# A helical minibinder against an HxlR-type protein

A tryptophan, with its broad indole ring, stands out among the aliphatic and charged side chains of this mostly helical site. The target is an HTH hxlR-type domain-containing protein from the Bacteroidota/Chlorobiota group, and the design is a 70-residue minibinder. All structures here are computer models, and every effect on binding is predicted from them rather than measured.

Target sequence: MVTTQKKKNTGNPYNCPLTAAVDKIGGRWKPIILFYLSNGKKRFGKLAAIVPMISKKVLSQQLKELADDGLIVRNQFDEVPLRVEYSLTDFGKSVLPILDKICEWGKQFVDSNLSVQDMG

Starting design: NEIIEKLIEIITEAADKLYKEAKEQGELDEETLAEIMAELFSLALALIKYLAKLNGGDDDDDDDDDDEEE

Predicted complex (target, then binder):
Amino acid sequence: MVTTQKKKNTGNPYNCPLTAAVDKIGGRWKPIILFYLSNGKKRFGKLAAIVPMISKKVLSQQLKELADDGLIVRNQFDEVPLRVEYSLTDFGKSVLPILDKICEWGKQFVDSNLSVQDMG
Amino acid sequence: NEIIEKLIEIITEAADKLYKEAKEQGELDEETLAEIMAELFSLALALIKYLAKLNGGDDDDDDDDDDEEE
């Protein structure tokens, strides 16, 4: 159980304060990865640096699953050291509004100091 | 896209229902809200994966359908 006192999570790309807690509950890194890629292609090393709580092995598996689902594309360039880049497909870009809606929903409660009160 | 908008409605209704249930049980705190968001992301990703299969067409690739068997 993580007890966060409204701390901002470093590395949260969408400024959604609850997404960092998702790692503690279920390891749901895919929305965070997709949000990072919304700004353009990223190398594997950049993605690993942006999401520091994810291991490189888990990140690689998550990226493979996203590519298998048709949401991202992986481009490998024959270089030394090997360069691999990821970017959203058109389908991946088209589903981002769904994830954005969830984040907007959660932000209402952070801005209201987790509205545990029922305001009438 | 009409399908995307429908999925947003489904997710929004699930969010409102889960929030109201937690509030009625007196369990609203940061951890419970994080759990609700995690469930909403999981639902969204499952629905997105379903849409990906529809857009990818009917490939005869059934290799990944058996990963749940142990």
């Amino acid at each position: 159980m993580v007890t966060t006192q409204k701390k901002k999570n470093t590395g949260n790309p969408y400024n959604c304060p609850l997404t960092a807690a998702v790692d503690k509950i279920g390891g749901r890194w895919k929305p965070i990865i997709l949000f990072y890629l919304s700004n353009g292609k990223k190398r594997f090393g950049k993605l690993a640096a942006i999401v520091p709580m994810i291991s490189k092995k888990v990140l690689s598996q998550q990226l493979k699953e996203l590519a298998d689902d048709g949401l991202i594309v992986r481009n490998q360039f024959d270089e030394v050291p090997l360069r691999v880049e990821y970017s959203l497909t058109d389908f991946g870009k088209s589903v981002l509004p769904i994830l954005d809606k969830i984040c907007e929903w959660g932000k209402q409660f952070v801005d209201s100091n987790l509205s545990v009160q029922d305001m009438g | 896209n009409e399908i995307i908008e429908k999925l947003i409605e489904i997710i929004t209704e699930a969010a409102d229902k889960l929030y109201k249930e937690a509030k009625e049980q007196g369990e609203l705190d940061e951890e419970t809200l994080a759990e609700i968001m995690a469930e909403l992301f999981s639902l969204a990703l499952a629905l997105i994966k379903y849409l990906a299969k529809l857009n990818g067409g009917d490939d005869d690739d059934d290799d990944d359908d058996d990963d749940e068997e142990e």

The binder's first helix lies along target I98, I102 and W105. Its second helix shares that hydrophobic surface and also reaches target R28, D69 and F91. Every mutation is in the binder, and each mutant is built from and compared with the working design, the best one so far.

## The rim of the interface

E30D is predicted to weaken binding and is not kept. Binder E30, early in helix 2, only grazes target L18, yet with the shorter aspartate the binder cannot be placed reliably. So faint a contact does not explain the loss.

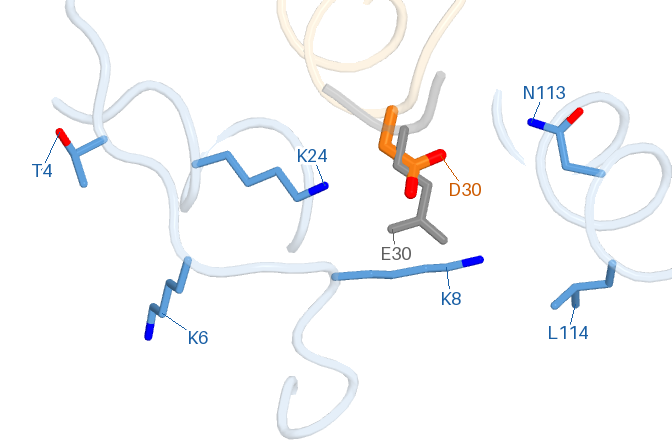
E30D is shown with the old side chain in gray, the new one in orange, and target residues including K24, N113 and L114 in blue. Each close-up shows one of several predicted models, with close polar atoms joined by dashes; only those that persist from model to model count as bonds in the text.

K23N, in helix 1, also weakens predicted binding. The lysine has no lasting partner on the target, so the contacts give no reason why asparagine leaves the complex uncertain. The starting design stays.

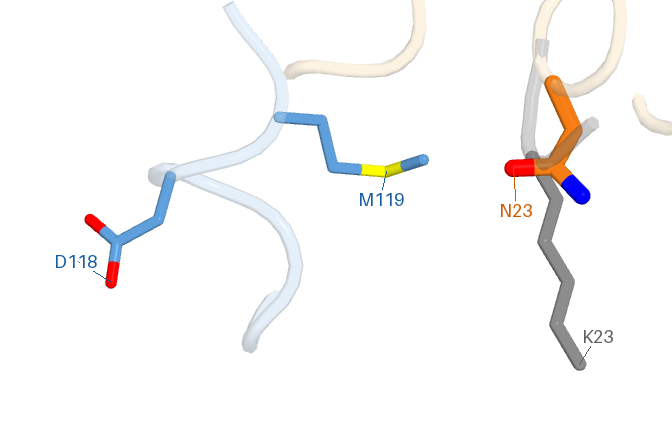
K23N is shown with target D118 and M119.

## The middle of helix 2 and its surroundings

Together, I36R, A38S and L40D are predicted to weaken binding greatly and are discarded. Binder I36 and L40 rest against target W105, with L40 also meeting I102, while binder A38 sits against target V22 and I25. The mutant has no dependable placement. Burying two charges on a hydrophobic surface is a likely cost, though the three effects cannot be separated.

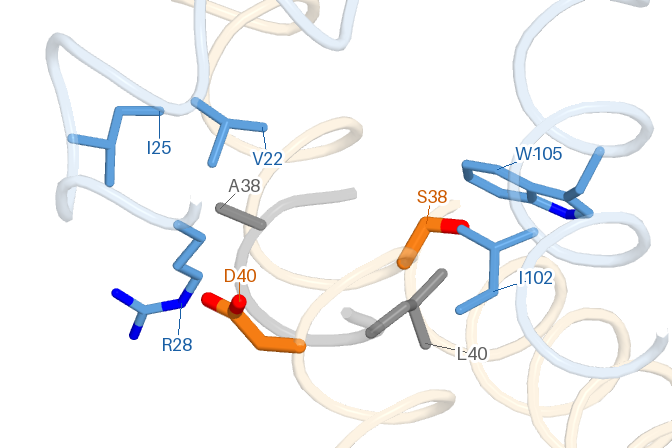
L40D and A38S are laid onto the earlier design's pose, with target V22, I25, R28, I102 and W105.

S42D is predicted to strengthen binding and enters the working design. The helix 2 serine simply lies against target R28, whereas aspartate forms a salt bridge with it. Pairing a carboxylate with the positive guanidinium group probably accounts for the gain. Elsewhere, binder A38 now packs against the same arginine, and binder D16 gains a hydrogen bond to target W105.

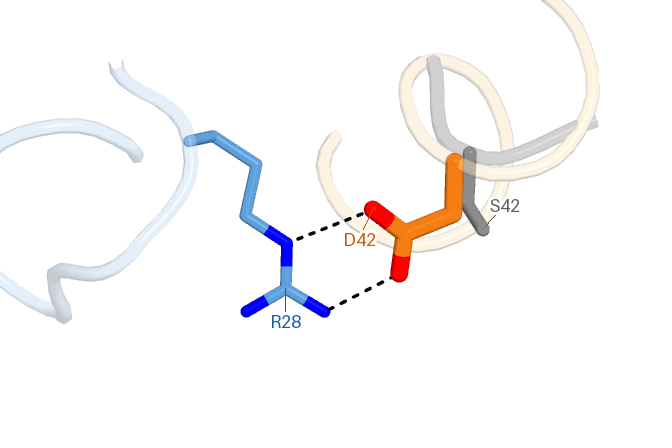
S42D is shown with target R28.

The mutant carrying D29Y, F41L and D64Y shows a large predicted weakening and is dropped. Binder D29 and D64 are loop residues that merely brush the target, but F41 sits among target V22, P31, L99 and I102. A smaller leucine may underfill this pocket, although the mutant yields no trustworthy structure to confirm it.

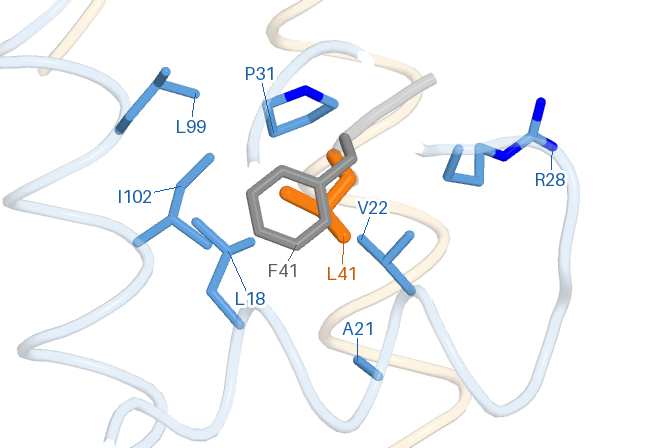
F41L is shown among target residues including V22, P31, L99 and I102.

A38G alone is predicted to weaken binding sharply, so alanine stays. Binder A38 packs against target V22 and R28. Glycine makes a backbone hydrogen bond to R28 but loses that packing; the binder shifts, and its D16 lets go of target W105. The methyl group probably fills a small space, and glycine's flexibility may also loosen the helix.

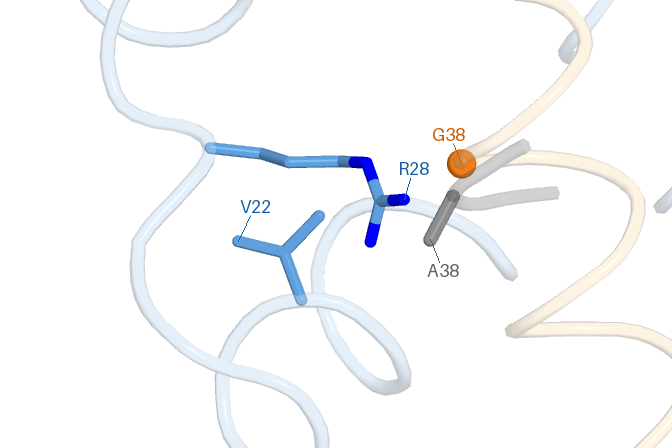
A38G is shown with target V22 and R28.

Combining L33Y, A38Q and F41I greatly weakens predicted binding, and none is kept. In the working design, L33 touches target L114, A38 meets target V22 and R28, and F41 occupies its pocket. No convincing arrangement emerges for the mutant. Glutamine may be too long for the alanine's space, and β-branched isoleucine may substitute poorly for a flat ring.

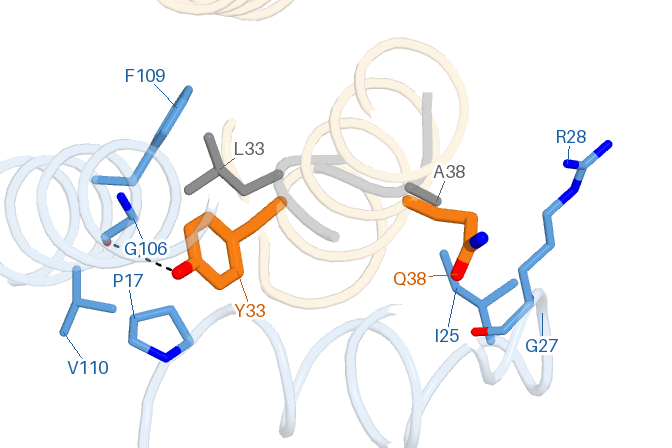
L33Y and A38Q are shown with target residues including I25, R28, G106 and F109.

A15I, L28V and F41Y are likewise predicted to weaken binding severely and are set aside. Binder A15, in helix 1, lies against target W105, and loop residue L28 skims target N113 and L114; where their replacements sit is uncertain. Isoleucine could crowd the tryptophan, and tyrosine would bring a hydroxyl into the nonpolar pocket around binder F41. Neither explanation is tested alone.

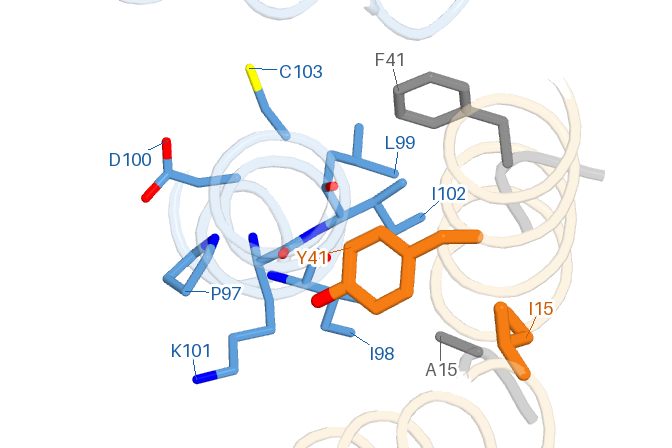
F41Y and A15I are laid onto the earlier design's pose, with target residues including I98, L99, I102 and C103.

## The flanks of the hydrophobic core

A34Y, L45M and D58A together are predicted to strengthen binding, and all three are carried forward. In helix 2, A34 reaches only target A21, whereas tyrosine also covers P17, K24 and V110. Methionine keeps the leucine's contacts with target K30 and P31 and adds target L34. The loop mutation D58A removes a glancing approach to target D68.

Nearby, binder A38 gains target I25 and binder F41 gains target L18, which binder M37 loses. The hydrogen bond from binder D16 to target W105 also goes. Broader packing or less repulsion between acids could explain the gain, but no single mutation can claim it.

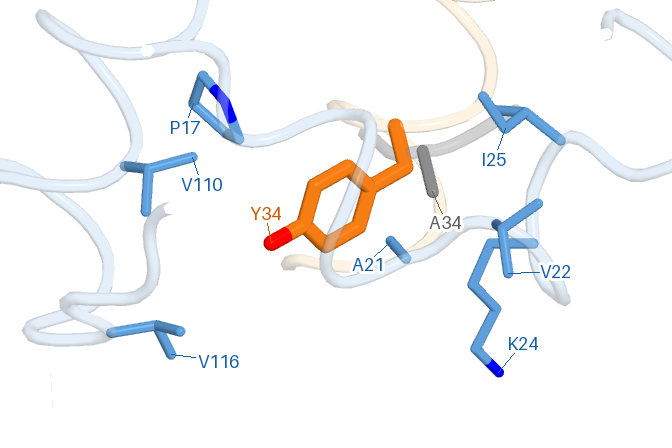
A34Y is shown with target residues including P17, A21, K24 and V110.

Y19K weakens predicted binding and is not adopted. Both side chains reach from helix 1 to target W105 and F109, and the mutant even adds contacts from binder L28 to F109 and from binder L33 to W105. A lysine chain may cover these rings less well than tyrosine does, but the contacts alone do not show why it fares worse.

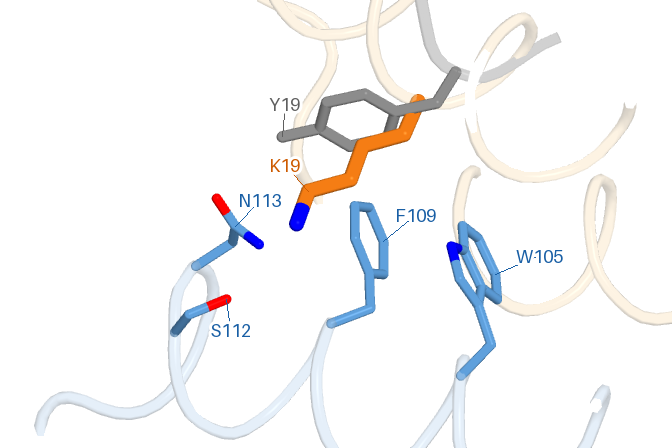
Y19K is shown with target W105, F109, S112 and N113.

With L40F, L51I and D65E, binding is predicted to be much weaker, and the working design stands. Binder L40 packs against target I102 and binder L51 against target F91, while D65 in the acidic tail has no stable partner. The mutant cannot be positioned with confidence. Both helix mutations remain hydrophobic, so size or shape may be the difficulty.

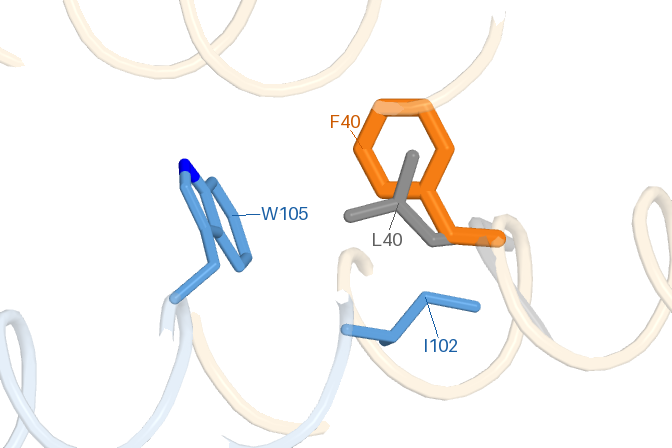
L40F is shown with target I102 and W105.

I8T, E31L and E68F are predicted to weaken binding and are left behind. Binder I8, in helix 1, spans target P97, I98 and K101, but threonine retains only K101. Binder position 31 trades a faint touch on target K24 for one on I25, and position 68 stays unengaged. Lost hydrophobic packing at position 8 is the most visible candidate for the cause.

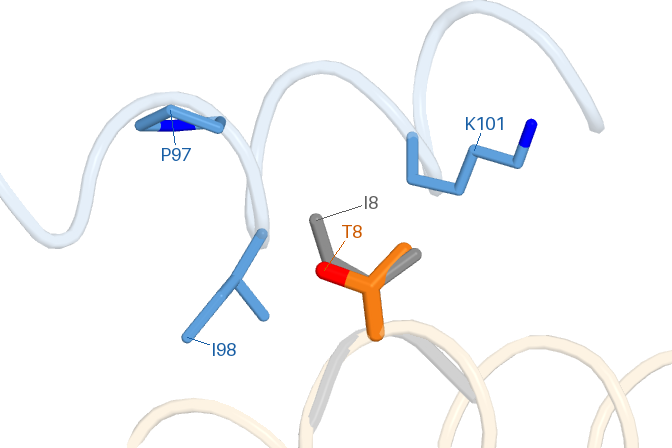
I8T is shown with target P97, I98 and K101.

Y19K, Q25A and K49R jointly strengthen predicted binding and join the working design. In helix 2, K49 only rests against target D69, whereas arginine adds a salt bridge. Binder K19 keeps the contacts with target W105 and F109 and now hydrogen-bonds to target N113. Binder position 25 makes no persistent contact either way, while binder L28 gains target F109 and binder L33 gains target G106.

Since Y19K alone is unfavorable, the benefit presumably comes from its companions or from the combination. The new salt bridge is a plausible source, but K49R is not isolated.

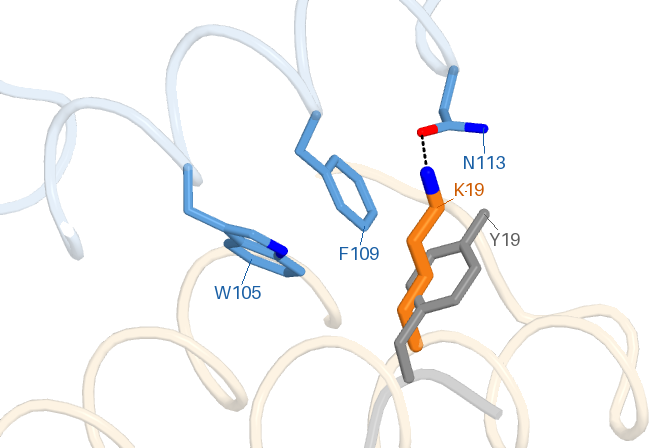
Y19K is shown with target W105, F109 and N113.

A15Y, A38S and L40N bring a steep fall in predicted binding and are rejected. The original residues all lie in the core: A15 on target W105, A38 on target I25 and R28, and L40 on target I102 and W105. The mutant's bound geometry is unresolved. Extra bulk beside the tryptophan and polar groups in place of nonpolar packing could both contribute.

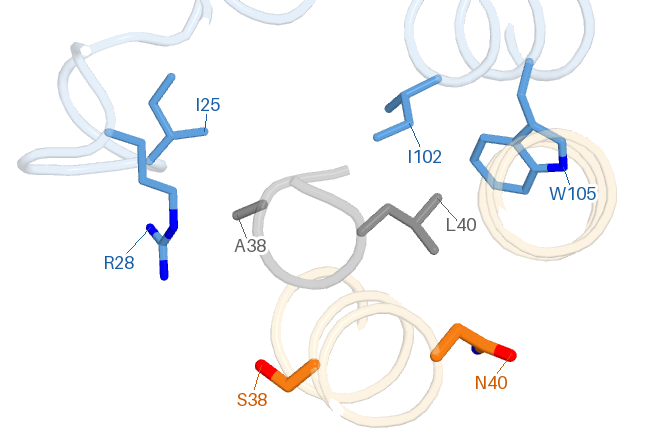
A38S and L40N are laid onto the earlier design's pose, with target I25, R28, I102 and W105.

E30R, L33F and A52R, all in helix 2, are also predicted to weaken binding greatly and are not retained. Binder E30 hardly reaches target L114, but L33 fits against target G106 and F109, and A52 against target F91. Larger side chains may not fit those two packed positions, although no reliable model of the mutant shows a clash.

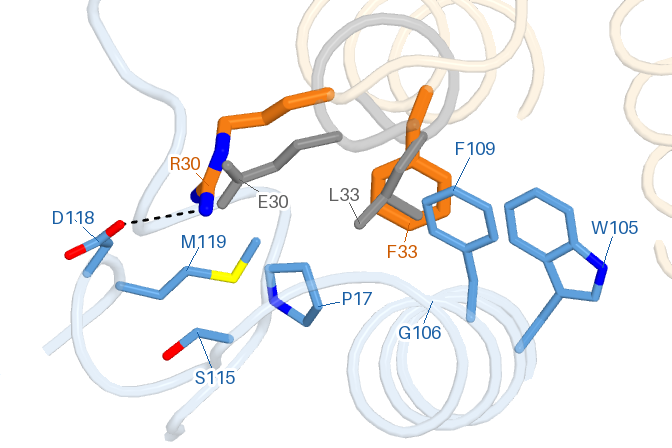
L33F and E30R are shown with target residues including P17, W105, G106 and F109.

## The tail and the edges of the site

D59K leaves predicted binding about the same and is not taken up. Neither aspartate nor lysine holds on to the target from this tail position, which may be why reversing the charge matters so little.

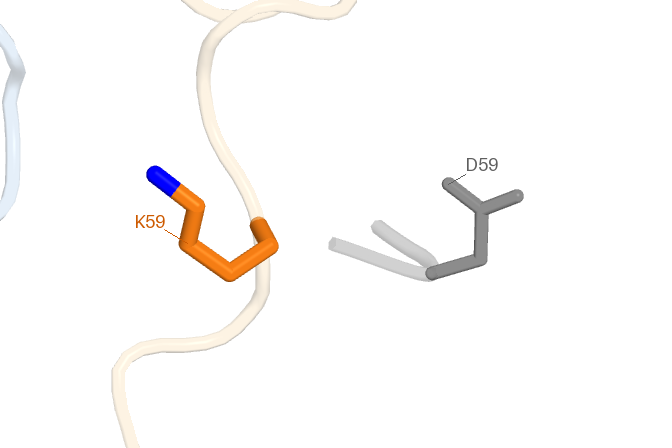
D59K is shown with the old binder laid onto the new pose and no target residue close enough to draw.

T12M makes no appreciable difference to predicted binding, so threonine remains. From helix 1, T12 just grazes target K101, while methionine packs against K101, I102 and W105. The cost of ordering a flexible side chain may offset the added contact.

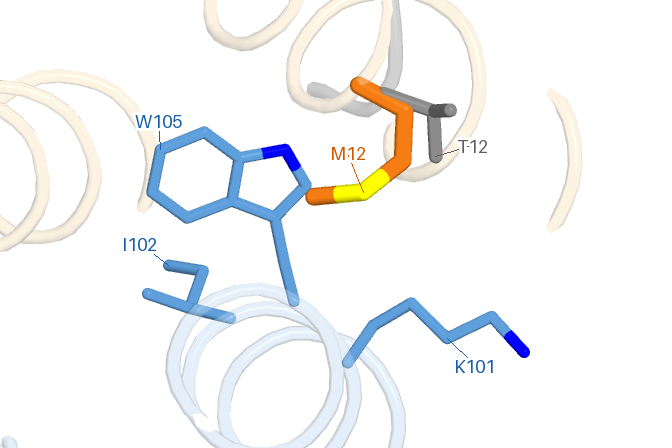
T12M is shown with target K101, I102 and W105.

With G57I, predicted binding is again essentially unchanged, and glycine stays. The loop glycine has no regular partner, and isoleucine reaches target G70. This peripheral contact appears to add little.

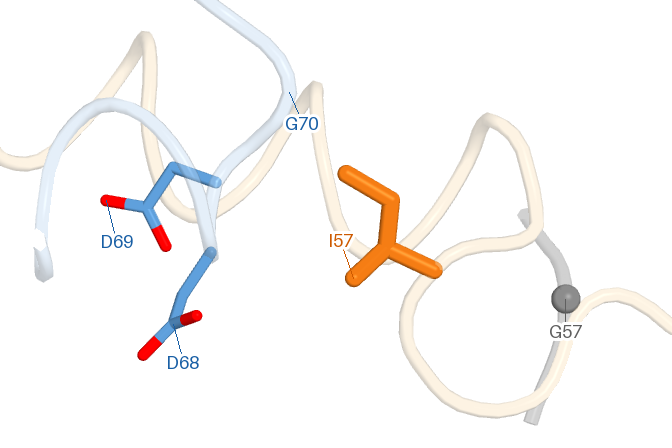
G57I is shown with the old binder laid onto the new pose, beside target D68, D69 and G70.

Y34D is predicted neither to strengthen nor to weaken binding noticeably, and tyrosine is retained. Aspartate keeps target A21 and K24 but gives up P17. Binder D16 regains its hydrogen bond to target W105, while binder L33 and M37 lose target G106 and P17, respectively. The ring seems dispensable here, perhaps because an acid suits the neighboring target lysine, though no salt bridge appears.

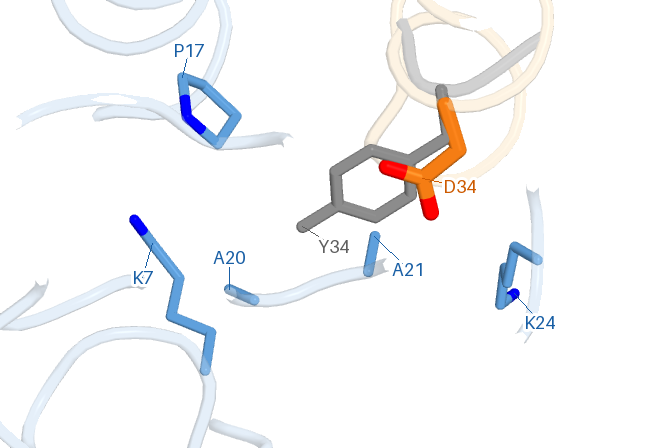
Y34D is shown with target K7, P17, A20, A21 and K24.

## The whole interface

The best design overall carries Y19K, Q25A, A34Y, S42D, L45M, K49R and D58A. It is predicted to bind far more strongly than the starting design, and its interface is modelled with confidence.

Final design: NEIIEKLIEIITEAADKLKKEAKEAGELDEETLYEIMAELFDLAMALIRYLAKLNGGADDDDDDDDDEEE

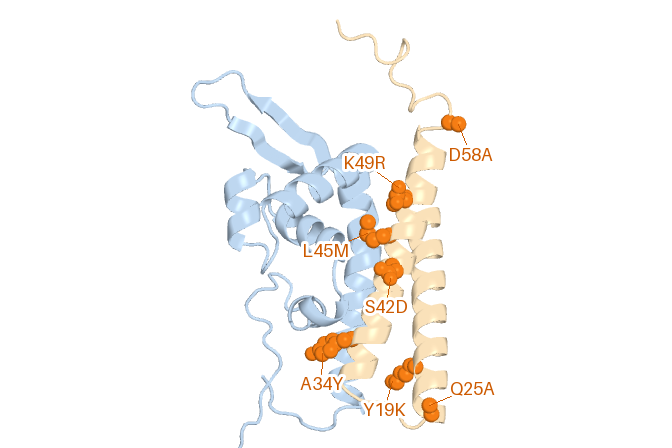
The final complex is shown with the target in pale blue, the binder in pale orange, and side chains that differ from the start as orange spheres.

The predictions favor a continuous hydrophobic face across both helices. Binder I4, L7, I8 and I11 cover the stretch from target V95 to I102, binder A15, I36, M37 and L40 surround target W105, and binder I48, L51 and A52 meet target F91. At the center, the models prefer alanine at binder position 38. They also appear to prefer phenylalanine at 41 and leucine at 40, although every replacement of those two comes with other mutations.

Around this core, the predictions favor complementary charges: aspartate at binder position 42 for target R28 and, less certainly, arginine at 49 for target D69. Methionine is compatible with position 45, and positions 12, 34, 57 and 59 tolerate quite different side chains. The models argue against glycine at 38 and, for unclear reasons, asparagine at 23 and aspartate at 30. The combined mutants also suggest avoiding polar residues at 8, 36, 38 and 40, and added bulk at 15, 33, 38, 40 and 52.